# Substitutions in an antibody Fv modelled against a bacterial nucleotidyltransferase

The binder, an antibody Fv, covered a surface of a bacterial nucleotidyltransferase formed by a helix near the N terminus, the end of a later helix and the adjoining loops. All structures and binding outcomes described here were computed, not measured.

Target sequence: MAGDQPSPLDTASAQVLRELAVRYGVRDIRVFGSRSRGDARPDSDLDLLVRVDYERGVGRRLVRFCLEASRLLGLRVDVVTERSLDPTLHARILREARALP

Starting Fv: VH: DVQLQESGPSLVKPSQTLSLTCSVTGDSLSNFSWSWIRKFPGNRLEYMGYVLLLGTTYYNPSLKSRISITRDTSKNQYYLDLNSVTTEDTATYYCANLKLTYWGQGTLVTVSA VL: DIVLTQSPATLSVTPGNSVSLSCRASQSVSNYLHWYQQKSHESPRLLIKFASTRLSGIPSRFSGSGSGTDFTLSINSVETEDFGMYFCQQMLQAPVTFGGGTKLEIK

Modelled complex:
Amino acid sequence: MAGDQPSPLDTASAQVLRELAVRYGVRDIRVFGSRSRGDARPDSDLDLLVRVDYERGVGRRLVRFCLEASRLLGLRVDVVTERSLDPTLHARILREARALP
Amino acid sequence: DVQLQESGPSLVKPSQTLSLTCSVTGDSLSNFSWSWIRKFPGNRLEYMGYVLLLGTTYYNPSLKSRISITRDTSKNQYYLDLNSVTTEDTATYYCANLKLTYWGQGTLVTVSA
Amino acid sequence: DIVLTQSPATLSVTPGNSVSLSCRASQSVSNYLHWYQQKSHESPRLLIKFASTRLSGIPSRFSGSGSGTDFTLSINSVETEDFGMYFCQQMLQAPVTFGGGTKLEIK
Repeated sequence: MAGDQPSPLDTASAQVLRELAVRYGVRDIRVFGSRSRGDARPDSDLDLLVRVDYERGVGRRLVRFCLEASRLLGLRVDVVTERSLDPTLHARILREARALP
Repeated sequence: DVQLQESGPSLVKPSQTLSLTCSVTGDSLSNFSWSWIRKFPGNRLEYMGYVLLLGTTYYNPSLKSRISITRDTSKNQYYLDLNSVTTEDTATYYCANLKLTYWGQGTLVTVSA
Repeated sequence: DIVLTQSPATLSVTPGNSVSLSCRASQSVSNYLHWYQQKSHESPRLLIKFASTRLSGIPSRFSGSGSGTDFTLSINSVETEDFGMYFCQQMLQAPVTFGGGTKLEIK
């Protein structure tokens, strides 16, 4: 990696998200949007791309994940899955998505 | 308002385990993740570690084999155990939330023979 | 480890004058730099988060600036209640580190 990009998130917040992922059945959390591009302000939304098993109740679990993440991190957290992405945005988001630090 | 209060011994002998309790009032432990910090003589601060809601811990590598942070949500308390102390562990110990916006008042622990 | 170097170590000031306190990081912490005040016989208190965001209840005479490696805490028109220790702290990555502090004292 030639250049250092700003981390999309601090390590303690990343650990909080990992713990919540276990609780709510969320996997492969990646950051996209302004935080992955390095042009975010500290109070910018946290945009997350995640994987889930599509089974009954997944919608409620994702809503709870977002609410708990927002409360614990003090940020607005938005979550999408690949299935929920607009096809026209799909490639860009996948390209810019970065793993949690 | 959230309030944190450290308690435990003020004097510990070398080679013993330093054990401290943080009691939380005004909110539940389940609403925050929790940290321990210490301040040495000479005003140097050291972040010791944290425990998260489901029990995930982080320990400062300088302490990792000696430190344990645990919690008891039924008592609204969390704990610091620091094993095998030496006089270099003499410090004021603080409990705080993960983001360090709420701090306890601190307790001085002296390690002395 | 990210080392935070604060300067000066001690700053003597007459109440009413303004001061600036410096914190330099050994590598970029972006704006994940926070400032704490600790008065005599008190616990540390968070003043400024993320380099420049003042917490609710903190007087407007406190302000923070900088990003990357160079950060400044400014206190306009220092009041007698402001004397004490000031620490910077990064929590971007482990290990979490603090600066060595600046003591603000009456001249």

Residues are numbered sequentially along each chain, without an antibody numbering scheme. In the starting model, heavy-chain CDR-H2 lay against target Ala12, Gln15, Val16 and Glu19, while CDR-H3 and the light chain met target Asp10. Each design was made from, and compared with, the current lead, initially this Fv.

## Heavy-chain Leu54Ser + light-chain Leu92Val

When introduced into the starting Fv, heavy-chain Leu54Ser + light-chain Leu92Val severely impaired predicted binding. Leu54 had packed against target Glu19, and Leu92 against target Asp10, both also making backbone hydrogen bonds. No reliable complex was obtained; either shorter side chain may have removed needed packing.

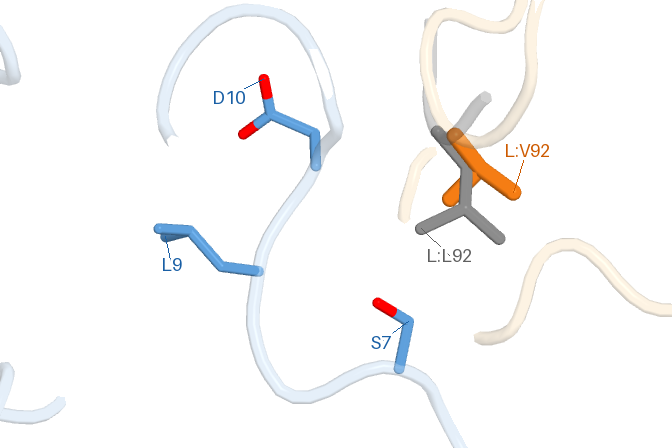
Light-chain Leu92Val is overlaid on the earlier pose near target Leu9 and Asp10, with the old side chain gray, the new one orange and target residues blue. Here and below, any dashes link polar atoms that lie close in one sampled model; the text goes by what most predictions agree on, which may be fewer bonds.

## Heavy-chain Phe32Gln + Lys99Arg

When heavy-chain Phe32Gln + Lys99Arg was introduced, predicted binding improved. Arg99 retained the lysine's salt bridge to target Asp10 and hydrogen bond to target Ser13. Gln32 grazed target Arg71 and Leu72, whereas phenylalanine had made no stable contact. Arginine's broad guanidinium group may suit this acidic, polar site, but neither substitution was isolated. This design became the current lead.

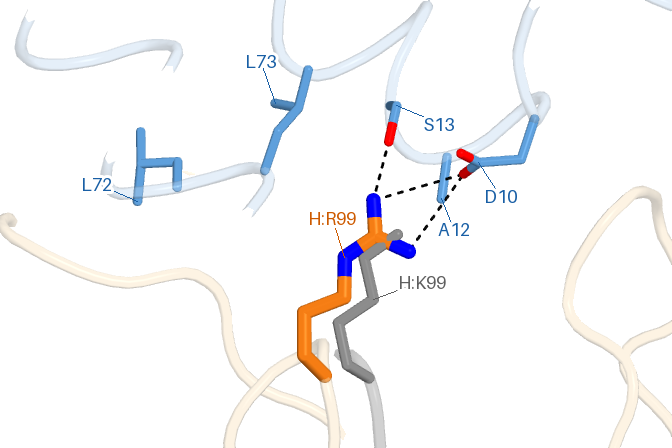
Heavy-chain Lys99Arg is shown with target Asp10, Ala12 and Ser13.

## Heavy-chain Leu52Tyr + Gly55Arg

On this prediction, heavy-chain Leu52Tyr + Gly55Arg would make binding much weaker. Leu52 had rested on target Gln15, Val16 and Glu19, and the Gly55 backbone had hydrogen-bonded to Glu19. The variant could not be placed with confidence, perhaps because tyrosine fitted the helix face poorly.

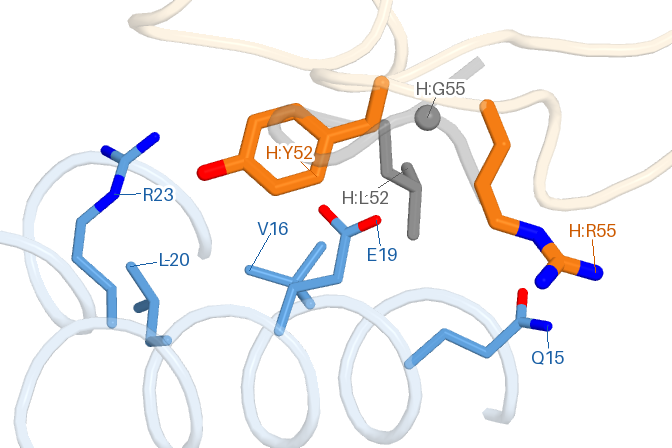
Heavy-chain Leu52Tyr + Gly55Arg is overlaid on the earlier pose beside target Gln15, Val16 and Glu19.

## Heavy-chain Asn31Tyr + Tyr50Leu

In the model, heavy-chain Asn31Tyr + Tyr50Leu greatly impaired binding and left no dependable pose. The Asn31 backbone had hydrogen-bonded to target Arg71, while Tyr50 had packed on target Ala12 and hydrogen-bonded to target Gln15. Leucine cannot make that side-chain bond, although added bulk at position 31 could also have contributed.

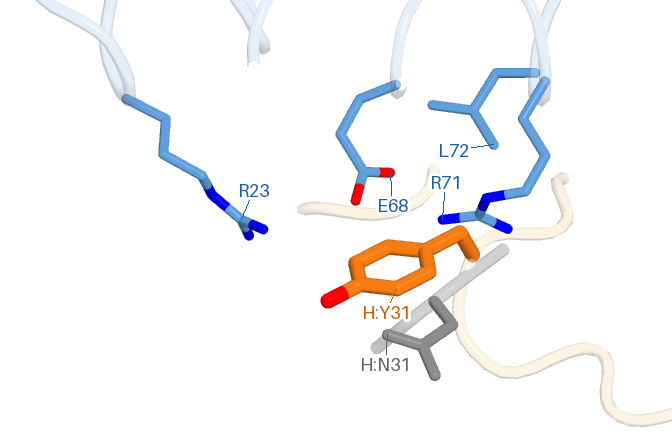
Heavy-chain Asn31Tyr is shown with target Arg23, Glu68, Arg71 and Leu72.

## Heavy-chain Leu54Arg + Gly55Tyr

With heavy-chain Leu54Arg + Gly55Tyr in the current lead, computed binding declined sharply. Arg54 kept the backbone bond and packing with target Glu19 but lost the leucine's contact with target Val22, and formed no salt bridge. Tyr55 gave up the glycine's bond to Glu19. A positive charge seemed a poor exchange for nonpolar packing.

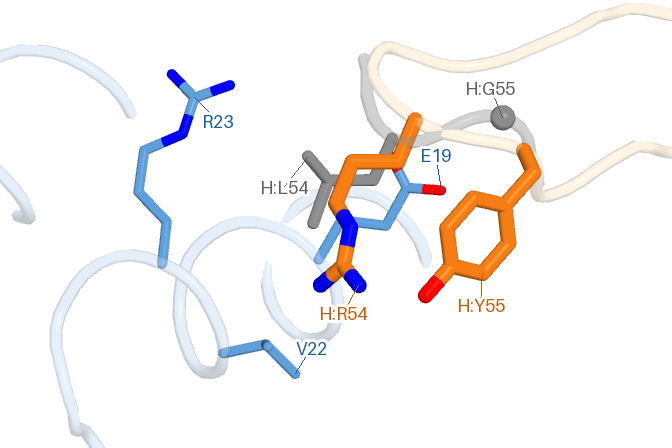
Heavy-chain Leu54Arg + Gly55Tyr is shown with target Glu19, Val22 and Arg23.

## Light-chain Lys49Leu + Met91Leu

Light-chain Lys49Leu + Met91Leu was predicted to make binding far weaker. Framework position 49 lost its faint contact with target Gly74, while Leu91 packed more closely on target Asp10 than methionine had. Light-chain Phe50 shifted from target Leu75 to Pro42, and light-chain Leu92 stopped packing on Asp10. This rearrangement may have outweighed the new contacts.

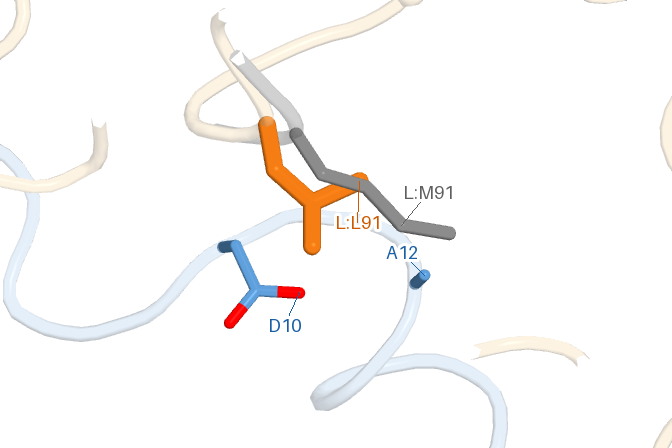
Light-chain Met91Leu is shown with target Asp10 and Ala12.

## Heavy-chain Arg99Glu + light-chain Leu92Lys

When introduced together, heavy-chain Arg99Glu + light-chain Leu92Lys strongly impaired modelled binding, and no credible complex emerged. Both original residues had engaged target Asp10, arginine through a salt bridge and leucine through packing. Glutamate would be expected to repel this aspartate, and the added lysine evidently did not compensate.

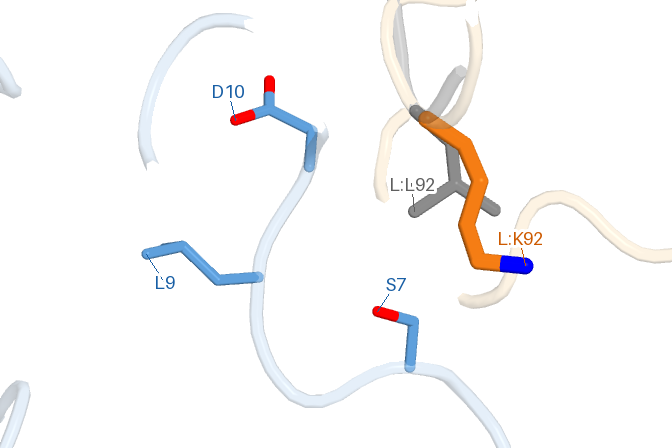
Light-chain Leu92Lys is shown with target Ser7, Leu9 and Asp10.

## Heavy-chain Gly55Ile + light-chain Asn31Tyr

When heavy-chain Gly55Ile + light-chain Asn31Tyr was introduced, predicted binding held steady. Ile55 preserved the backbone bond to target Glu19, so glycine appeared dispensable. Tyr31 packed on target Ala40, Arg41 and Pro42, a loop that asparagine had only brushed. The extra contact brought no net benefit, and the current lead was retained.

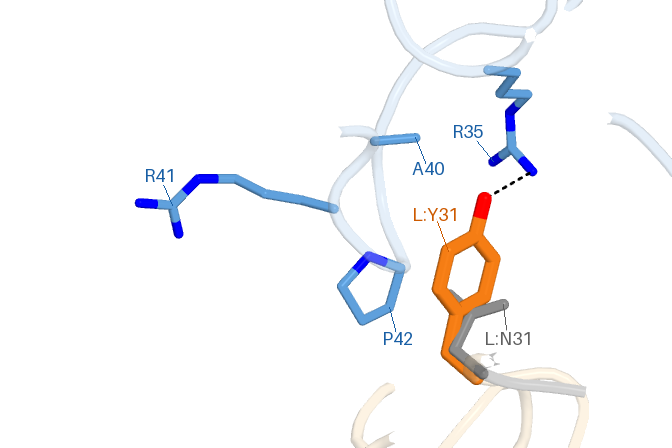
Light-chain Asn31Tyr is shown with target Ala40, Arg41 and Pro42.

## Heavy-chain Leu54Lys + Thr56Asp

By this calculation, heavy-chain Leu54Lys + Thr56Asp would make binding much weaker. Both backbones still bonded to target Glu19, but Lys54 lost the packing on target Val22. Asp56 replaced the threonine's side-chain hydrogen bond to Glu19 with a nearby negative charge, probably introducing repulsion.

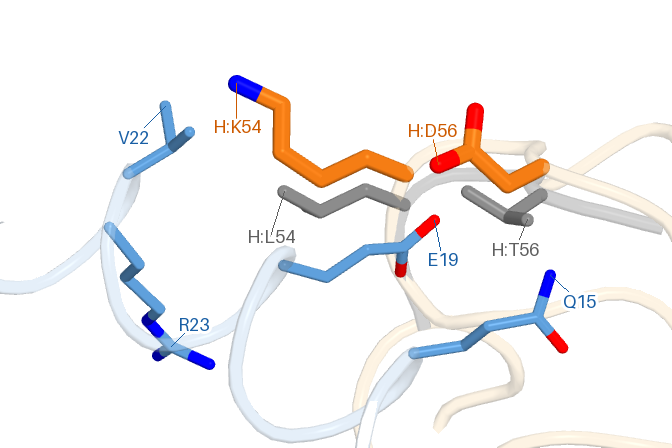
Heavy-chain Leu54Lys + Thr56Asp is shown with target Gln15, Glu19 and Val22.

## Heavy-chain Leu52Arg + Leu53Ala

In this Fv, heavy-chain Leu52Arg + Leu53Ala severely impaired predicted binding, leaving the pose unresolved. The leucines had covered nonpolar surface, including target Val16 and Leu72, respectively. Arginine would bring a charge onto that surface, and alanine would probably be too short to reach Leu72.

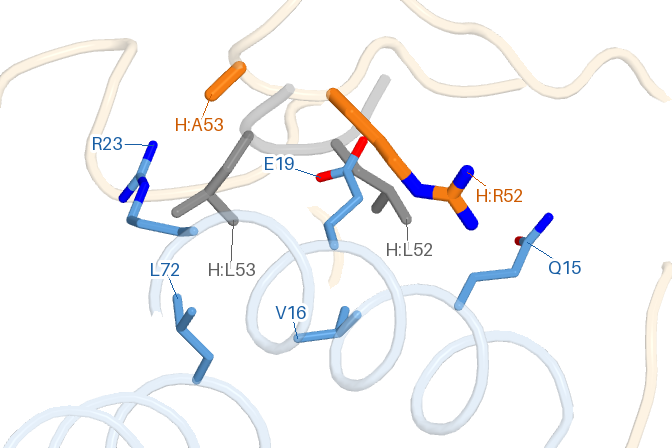
Heavy-chain Leu52Arg + Leu53Ala is overlaid on the earlier pose near target Val16, Glu19 and Leu72.

## Heavy-chain Leu52Met + Leu53Tyr

When heavy-chain Leu52Met + Leu53Tyr replaced the same pair, computed binding declined steeply, again without a trustworthy pose. Both new side chains offered hydrophobic surface, suggesting that packing against target Val16 and Leu72 depended on shape as well as hydrophobicity.

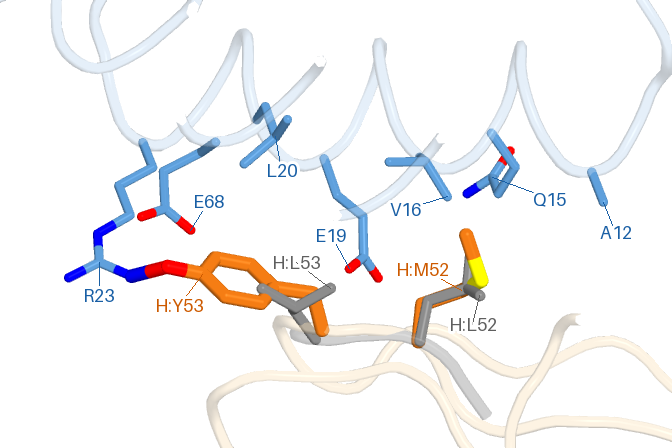
Heavy-chain Leu52Met + Leu53Tyr is shown with target Gln15, Val16, Glu19, Leu20 and Arg23.

## Light-chain Asn31Pro + Leu92His

On this prediction, light-chain Asn31Pro + Leu92His would make binding weaker. Pro31 lost the marginal contact with target Arg41 and Pro42. His92 maintained backbone bonding with target Thr11 but packed on target Ser7 instead of Asp10. Leaving Asp10 may have been costly, although proline could also have disturbed CDR-L1.

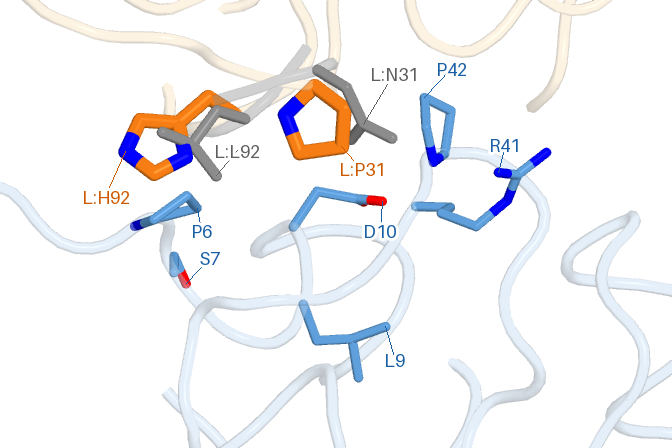
Light-chain Asn31Pro + Leu92His is shown with target Ser7, Asp10, Arg41 and Pro42.

## Heavy-chain Leu52Ser + Gly55Arg

When placed in the current lead, heavy-chain Leu52Ser + Gly55Arg greatly impaired modelled binding, and no convincing pose was found. Serine would leave much of the leucine's footprint on target Gln15, Val16 and Glu19 uncovered. Arg55, tested only alongside substitutions at position 52, could not be judged separately.

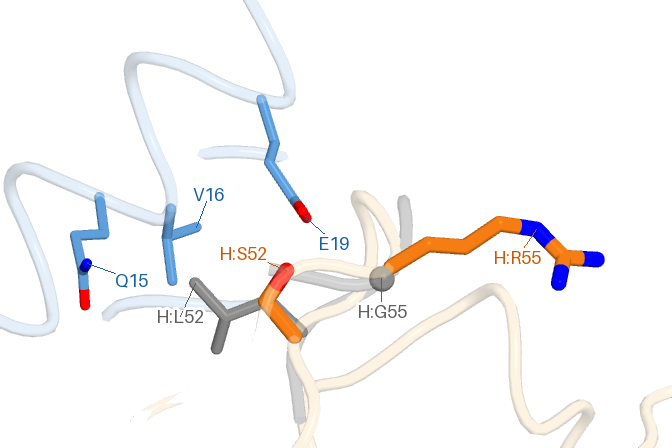
Heavy-chain Leu52Ser + Gly55Arg is overlaid on the earlier pose beside target Gln15, Val16 and Glu19.

## Heavy-chain Gly55Phe + light-chain Thr53Val

After heavy-chain Gly55Phe + light-chain Thr53Val was introduced, predicted binding held steady, and the current lead stood. Phe55 lost the backbone bond to target Glu19, while Val53 packed on target Pro42, which threonine had scarcely reached. This tolerance of an aromatic at position 55 pointed to Leu54Arg as the likelier liability in the earlier Gly55Tyr design.

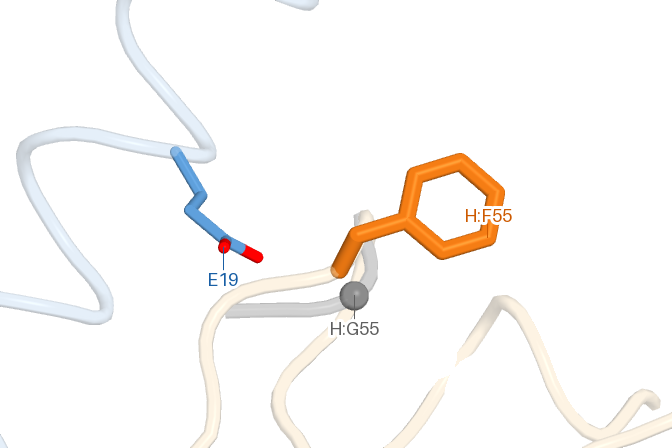
Heavy-chain Gly55Phe is shown with target Glu19.

## Heavy-chain Asn31Ser + light-chain Phe50His

Heavy-chain Asn31Ser + light-chain Phe50His was predicted to make binding essentially no different. Ser31 kept the bond to target Arg71, as suited a contact made by the backbone. His50 lost the phenylalanine's packing on target Leu75 and only skimmed target Pro42, suggesting that the Leu75 contact was expendable. Neither substitution was carried forward.

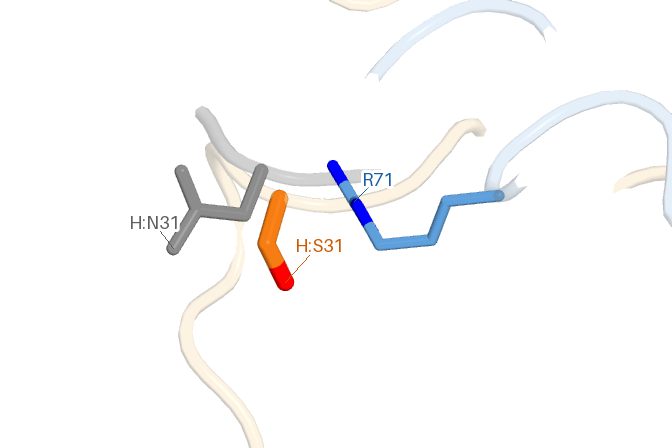
Heavy-chain Asn31Ser is shown with target Arg71.

## Heavy-chain Ser33Ala + light-chain Ala94Asn

When introduced into this binder, heavy-chain Ser33Ala + light-chain Ala94Asn improved predicted binding. The faint contact at position 33 moved from target Val16 to Leu72, and Asn94 newly approached target Thr11. Elsewhere, heavy-chain Leu98 packed on target Ala12 and light-chain Lys49 hydrogen-bonded to the backbone of target Gly74. Both contacts had also appeared in unimproved designs, so they did not readily explain the gain. This design became the current lead.

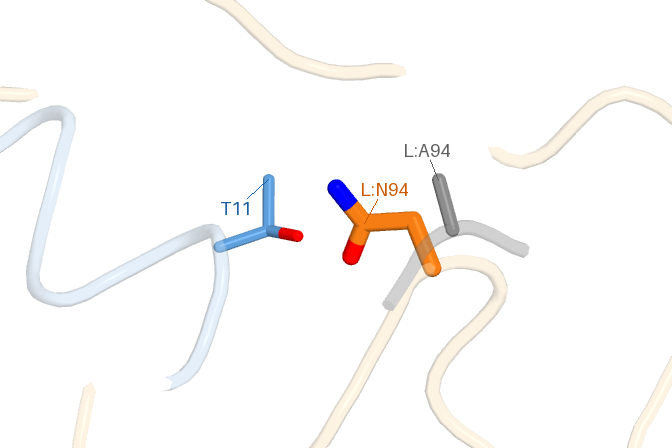
Light-chain Ala94Asn is shown with target Thr11.

## Heavy-chain Gln32Met + light-chain Gln93Leu

With heavy-chain Gln32Met + light-chain Gln93Leu added, computed binding held steady. Like the glutamines they replaced, Met32 only grazed target Arg71 and Leu72, and Leu93 only grazed target Thr11. Greater hydrophobicity apparently offered little at these peripheral sites, and the current lead was kept.

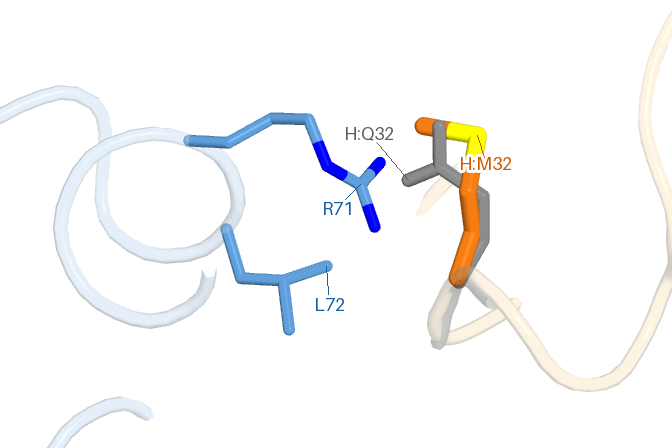
Heavy-chain Gln32Met is shown with target Arg71 and Leu72.

## Heavy-chain Tyr50Phe + Leu53Val

According to the model, heavy-chain Tyr50Phe + Leu53Val would make binding far weaker. Phe50 still packed on target Ala12 and Gln15 but lacked the hydroxyl that had bonded to Gln15. Val53 retained target Glu19 and Leu72 but no longer reached target Arg23. Contacts with target Val22, Gly74 and Leu75 also disappeared. Light-chain Asn94 gained a bond to Gln15, apparently without compensating.

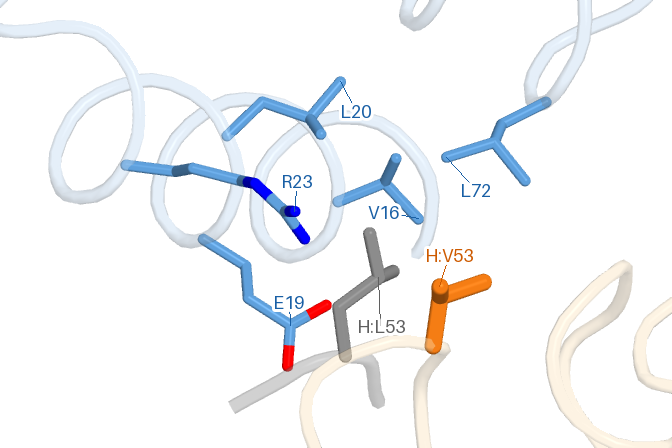
Heavy-chain Leu53Val is shown with target Glu19, Arg23 and Leu72.

## Final design and preferences of the target

The best design carried heavy-chain Phe32Gln + Ser33Ala + Lys99Arg and light-chain Ala94Asn. It had a confidently modelled interface and was predicted to bind far better than the starting Fv.

Final Fv: VH: DVQLQESGPSLVKPSQTLSLTCSVTGDSLSNQAWSWIRKFPGNRLEYMGYVLLLGTTYYNPSLKSRISITRDTSKNQYYLDLNSVTTEDTATYYCANLRLTYWGQGTLVTVSA VL: DIVLTQSPATLSVTPGNSVSLSCRASQSVSNYLHWYQQKSHESPRLLIKFASTRLSGIPSRFSGSGSGTDFTLSINSVETEDFGMYFCQQMLQNPVTFGGGTKLEIK

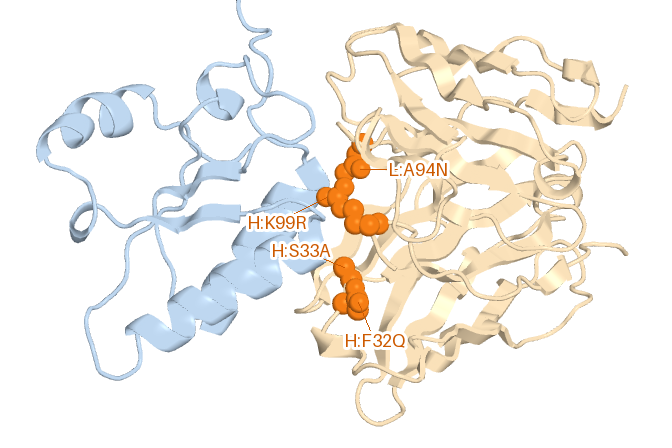
The final complex is shown with the target pale blue, the binder pale orange and side chains that differ from the start as orange spheres.

Because substitutions were tested in pairs, individual preferences remained inferences. Along the target helix from Ala12 to Arg23, the predictions favored heavy-chain Leu52, Leu53 and Leu54 for packing, with CDR-H2 backbone groups and the Thr56 hydroxyl bonding to Glu19. They also favored heavy-chain Tyr50, whose ring and hydroxyl engaged target Ala12 and Gln15. At target Asp10, they favored a positive residue at heavy-chain position 99, arginine in the best design, supported by packing from light-chain Tyr32 and Leu92.

The predictions disfavored acidic residues facing target Asp10 or Glu19, and any tested replacement of the CDR-H2 leucines or light-chain Leu92, including basic residues near those carboxylates. The light-chain Lys49 and Met91 pair also appeared best left intact. Heavy-chain positions 32 and 55 and light-chain position 93 allowed more variety, while extra packing around target Pro42 brought no predicted advantage.